# Substitutions in a minibinder against an Immunity protein 40 domain-containing protein

The target was an Immunity protein 40 domain-containing protein from Burkholderiales.

Target sequence: MSISKVLELYARSGRSLIDNGLNEAALPIAVAETALELFAQQRWRVLGGDVYHLTEDGRFESTYEDWFYEGDDVDASITVARDFIRSLNGRTGYVVFVVAEK

Starting binder sequence: DEERKFYELARGLLFALMRNDLGEAKKFLRALFEFIKNVKDEEAKREFIKALRAVKERYPELVEKIEKEL

All structures and effects on binding described here were predicted by a model, not measured in a laboratory.

## The contact faces of helices 1 and 3

The first step, F15R+A54E+R58D, ranked far worse than its parent, the starting design, and left no reliable binding pose. Binder Phe15 had rested on target Ala25, Ala54 on target Glu8, and Arg58 had hydrogen-bonded to the backbone of target Ala11. Aspartate could not donate that bond, and glutamate may have been repelled by Glu8, though neither effect was isolated.

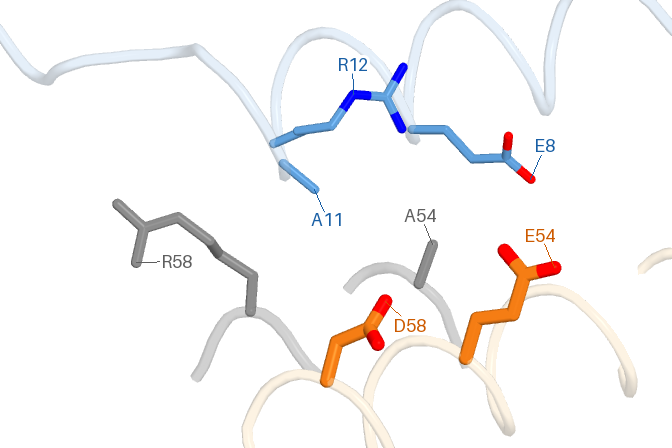
R58D and A54E laid onto the parent's pose, with old side chains gray, new ones orange, and target Glu8, Ala11 and Arg12 blue. Dashes in these pictures mark polar contacts in a single prediction; some don't hold up in repeat predictions, and the text doesn't count them.

Y7F+R11Y+A54N also ranked far worse, and the binder could not be placed with confidence. In the parent, Tyr7 on helix 1 lay against a hydrophobic patch of target Ile3, Val6, Leu7 and Trp44, while Arg11 only grazed target Leu7. The lost hydroxyl, the new ring at position 11 or the larger side chain beside target Glu8 could each have contributed.

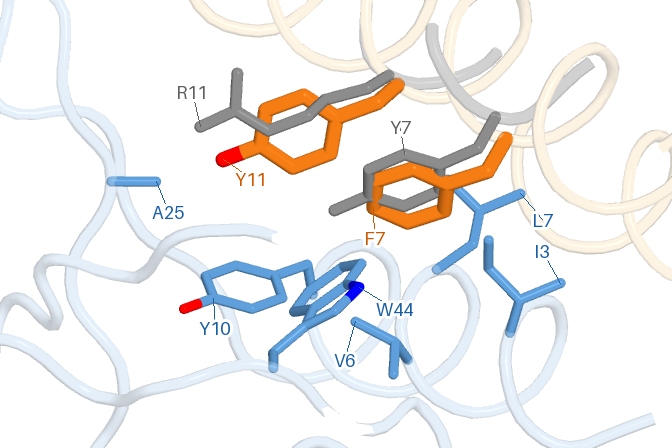
Y7F and R11Y with target Ile3, Val6, Leu7, Tyr10, Ala25 and Trp44.

With A10I+R11W+L14F, the design ranked far worse and had no dependable pose. Binder Ala10 had sat against target Leu7, and Leu14 against target Tyr10 and Ala11. All three substitutions added bulk to the middle of helix 1, which probably crowded a closely fitted surface.

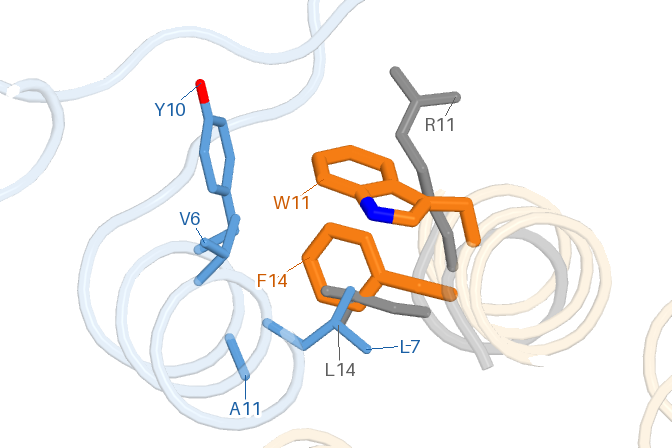
L14F and R11W with target Val6, Leu7, Tyr10 and Ala11.

The single substitution Y7M ranked worse than the parent. Methionine still reached target Ile3, Leu7 and Trp44 but lost Val6. This suggested that a slim, flexible chain covered the hydrophobic patch less well than tyrosine's broad ring.

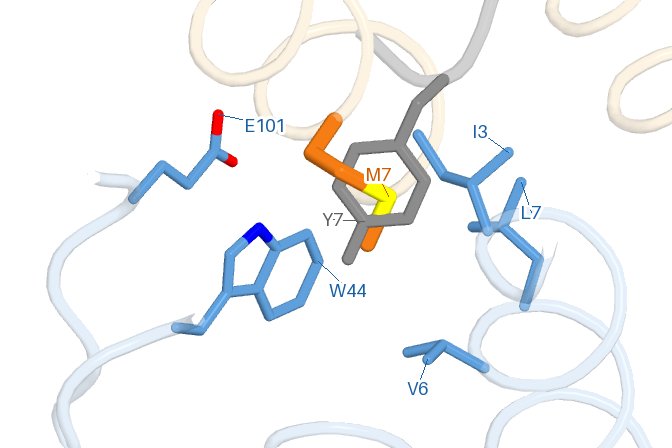
Y7M with target Ile3, Val6, Leu7, Trp44 and Glu101.

Next came R11I+F15I+M18R, which ranked far worse and yielded no trustworthy pose. Binder Met18 had lain against target Tyr10, Gly14 and Ala25, sharing the last with Phe15. A charge may have suited this uncharged surface poorly, and two isoleucines, which branch near the backbone, may have fitted the helix face badly.

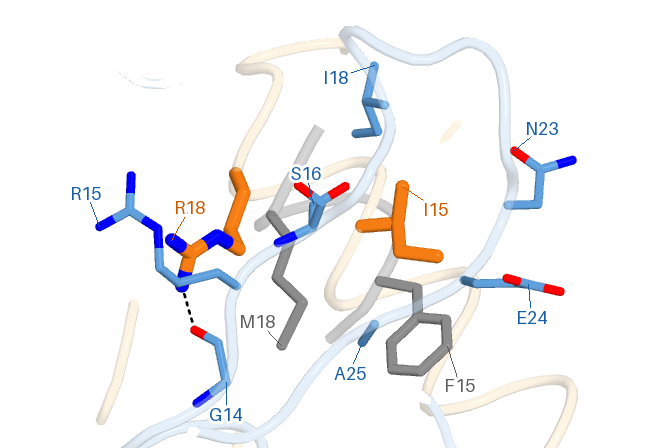
M18R and F15I with target Gly14, Arg15, Ser16, Ile18, Asn23, Glu24 and Ala25.

The pair A10I+A51L ranked far worse as well. The two binder alanines, on helices 1 and 3, had touched target Leu7 and Ser4 respectively. No convincing pose remained once they were enlarged, so one or both may have needed to be small for the helices to approach the target.

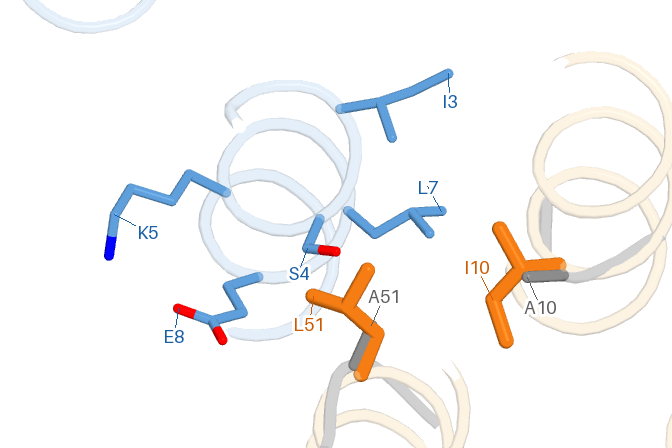
A51L and A10I laid onto the parent's pose, with target Ile3, Ser4, Lys5, Leu7 and Glu8.

## Around target Ala25 and the target's N-terminus

F15M+K45R ranked better and became the new parent. Where binder Phe15 had met only target Ala25, Met15 extended along Asn23, Glu24 and Ala25. Binder Glu3 also gained contact with target Met1, and Met18 with target Ser16. Position 45, on helix 3, made no lasting contact before or after. Methionine's ability to bend along the surface was therefore the likelier cause, although it was never tested alone.

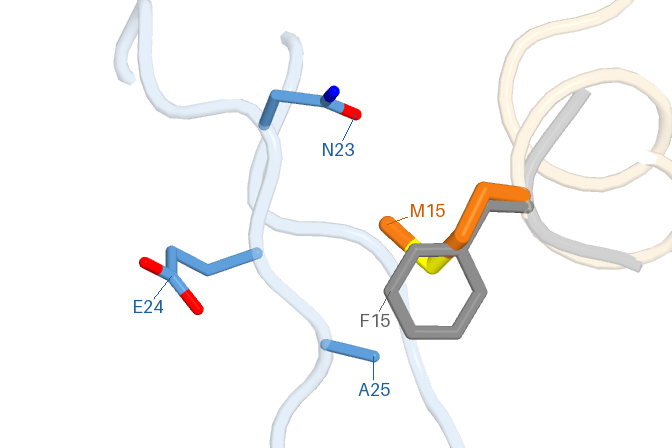
F15M with target Asn23, Glu24 and Ala25.

Against this parent, Y7L+F48L ranked far worse, with no reliable pose. Binder Phe48 had merely brushed target Met1, whereas Tyr7 had covered the hydrophobic patch. Loss of that ring was a plausible cause, in line with Y7M, but shrinking Phe48 might also have disturbed the binder's own packing.

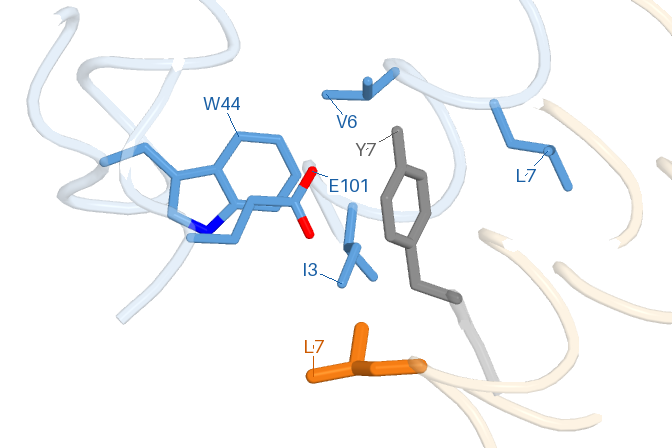
Y7L laid onto the parent's pose, with target Ile3, Val6, Leu7, Trp44 and Glu101.

The step E3F+M15R+F48L likewise ranked far worse and left the binder's placement uncertain. Binder Glu3 had leaned on target Met1 and Ile3, and Met15 on target Asn23 through Ala25. Arginine at position 15 had now appeared in two poorly ranked variants, but so had F48L, and the blame could not be assigned.

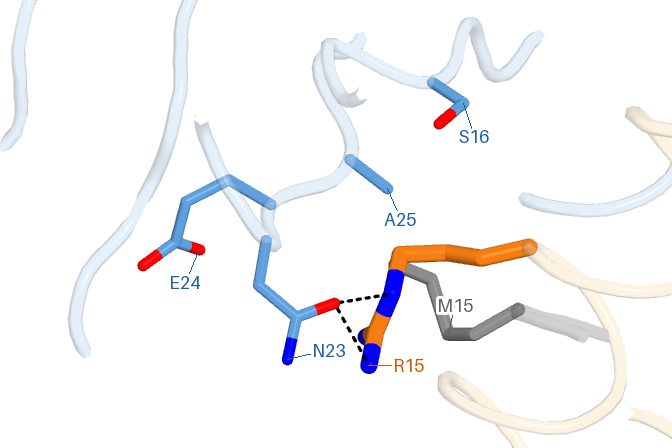
M15R with target Ser16, Asn23, Glu24 and Ala25.

E47D+F48R ranked about level with the parent and was not kept. Binder Glu47 had rested on target Met1, whereas Asp47 only skimmed target Ser4 and Glu8, and the faint contact at position 48 moved from Met1 to Ser4. Binder Glu3 also lost Met1, and Lys50 came near the similarly charged target Lys5. Contacts with the target's first residue thus seemed to matter little.

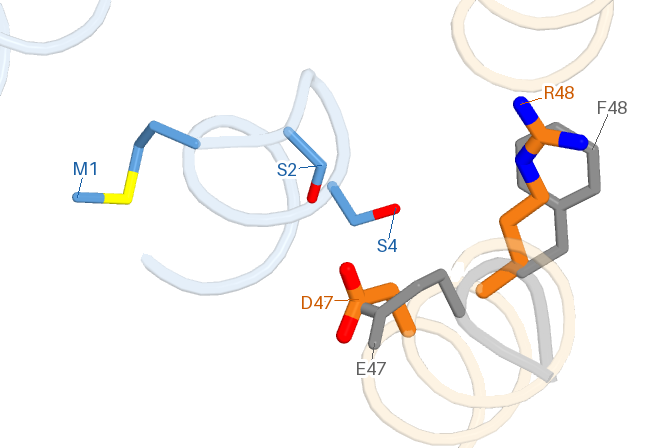
E47D and F48R with target Met1, Ser2 and Ser4.

## Helix 2 and positions behind the interface

I36L ranked better and was carried forward. Neither side chain at this helix 2 position touched the target consistently, so the contacts did not explain the gain. Leucine generally suits a helix better than isoleucine does, and it may have steadied the fold.

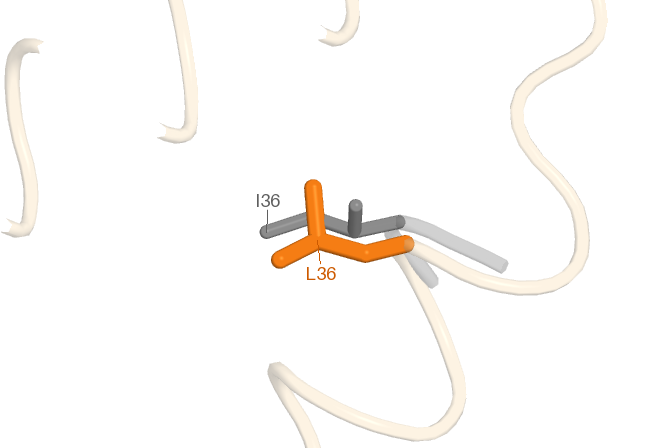
I36L, with no target residue near enough to draw.

After R30K, the ranking was essentially unchanged, and the parent was retained. The substitution kept a positive charge on helix 2, where neither residue had a steady target partner.

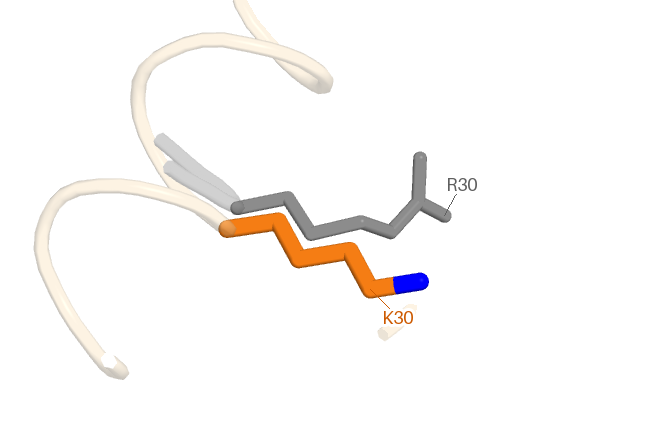
R30K, with no target residue within drawing range.

The combination D1S+L9I+F33Y ranked better and became the parent. None of these positions, at the binder's N-terminus and on helices 1 and 2, engaged the target steadily before or after. Elsewhere, binder Tyr7 gained a hydrogen bond to target Glu101, while Ala54 lost its packing against target Glu8. A subtle adjustment of the helices may have been responsible, but no single substitution could be credited.

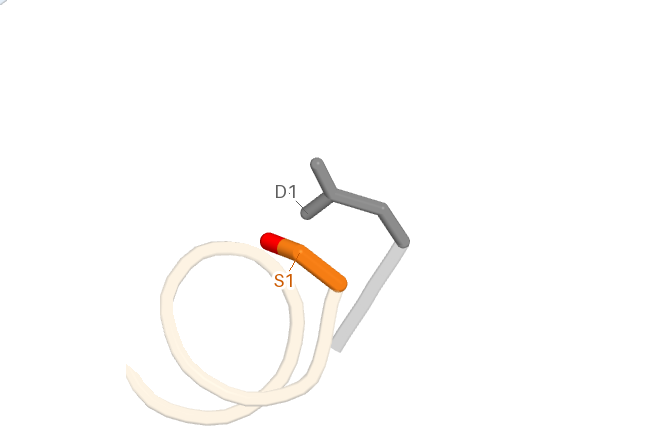
D1S, with no target residue close enough to show.

## Along the length of helix 1

R4K+M18Y ranked about the same as the parent and was set aside. Binder Arg4 had hydrogen-bonded to the backbone of target Glu101 and Lys102, whereas Lys4 found no stable partner. Tyr18 kept methionine's contacts with target Gly14, Ser16 and Ala25 and added a hydrogen bond to the backbone of target Tyr10.

Binder Ala51 and Ala54 also gained contact with target Ser4 and Glu8 respectively. However, the hydrogen bonds from Tyr7 to target Glu101 and from Arg19 to target Asn23 disappeared, and Met15 lost target Ala25. Gains and losses appeared to cancel.

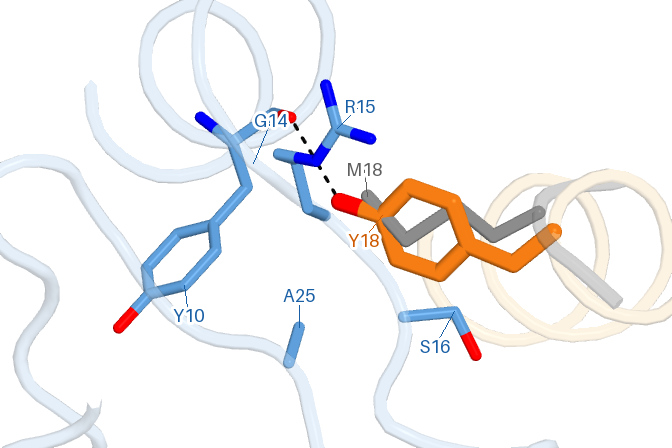
M18Y with target Tyr10, Gly14, Arg15, Ser16 and Ala25.

The variant carrying F6W+R11P ranked far worse and had no credible pose. Binder Phe6 had pressed against target Leu7, while Arg11 lightly touched that residue and target Glu101. Proline lacks the backbone hydrogen that a helix uses for bonding and probably distorted helix 1, and tryptophan may have added crowding.

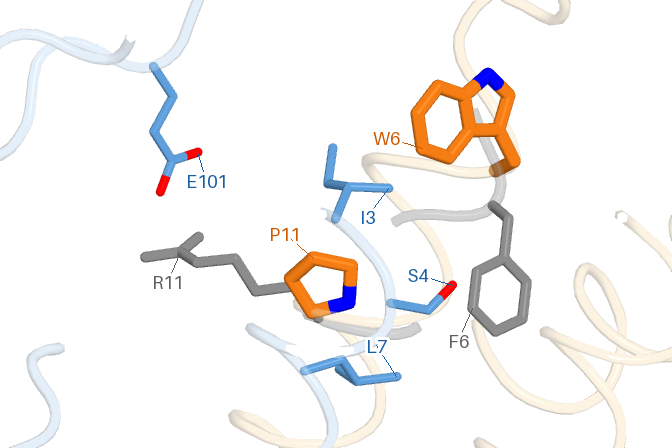
F6W and R11P laid onto the parent's pose, with target Ile3, Ser4, Leu7 and Glu101.

R11L+M18V+A54L ranked far worse, and the binder shifted on the target. Leu11 now lay against target Leu7, Tyr10 and Ala25, but the shorter Val18 gave up target Gly14, Ser16 and Ala25 and only grazed Ala11. Position 54 traded faint contacts with target Glu8 and Ala11 for one with Ser4.

Binder Phe6 lost target Leu7, Met15 lost target Asn23, and Tyr7 lost its bond to target Glu101. That glutamate instead bonded to binder Ser1 and lay near the negative charge of binder Glu3. The new hydrophobic contacts apparently did not make up for the disrupted fit.

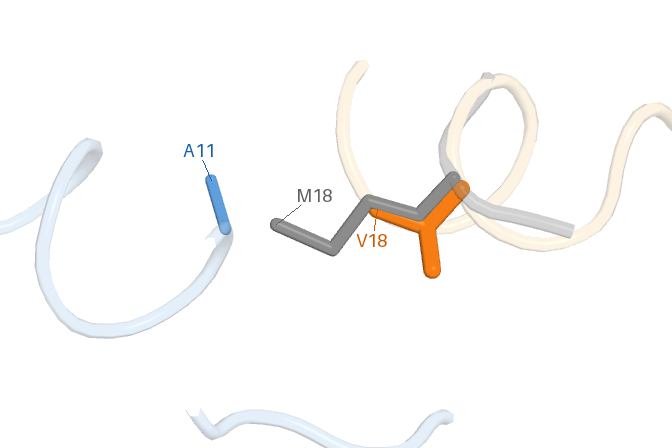
M18V with target Ala11, the parent laid onto the variant's pose.

## The interface as a whole

The best design carried D1S+L9I+F15M+F33Y+I36L+K45R. It ranked far better than the starting design, and its interface was predicted with confidence.

Final binder sequence: SEERKFYEIARGLLMALMRNDLGEAKKFLRALYEFLKNVKDEEARREFIKALRAVKERYPELVEKIEKEL

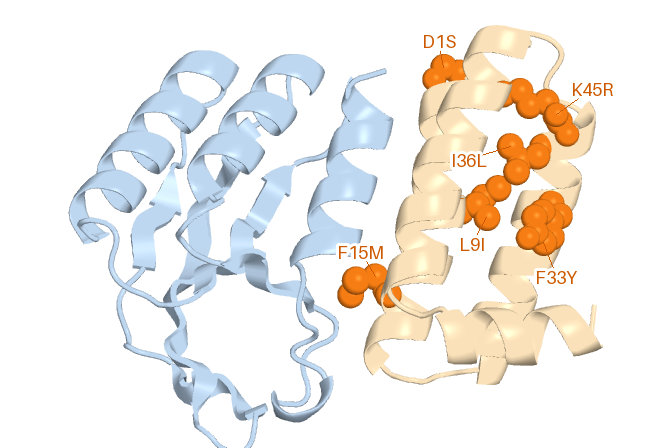
The whole final complex, with the target pale blue, the binder pale orange and side chains that differ from the start as orange spheres.

The predictions favored a largely hydrophobic face on helix 1, with binder Phe6, Tyr7, Ala10 and Leu14 gathered around target Leu7 and joined by Val55 from helix 3. The most direct evidence was at binder position 7, where tyrosine outranked methionine. Farther along, they favored flexible methionine at position 15 and a long, uncharged side chain at 18, where tyrosine was also tolerated alongside R4K.

Hydrogen bonds framed this face: binder Arg4 reached the backbone of target Glu101 and Lys102, Tyr7 reached target Glu101, Arg19 target Asn23, and Arg58 the backbone of target Ala11. Some of these appeared exchangeable for other contacts.

The predictions disfavored combinations that enlarged binder Ala10, Leu14, Ala51 or Ala54, put arginine at 15 or 18, made 54 and 58 acidic, or replaced Arg11, although none of these substitutions was tested alone. Overall, they favored preserving the close fit around target Leu7, with methionine at its edge and conservative substitutions behind it.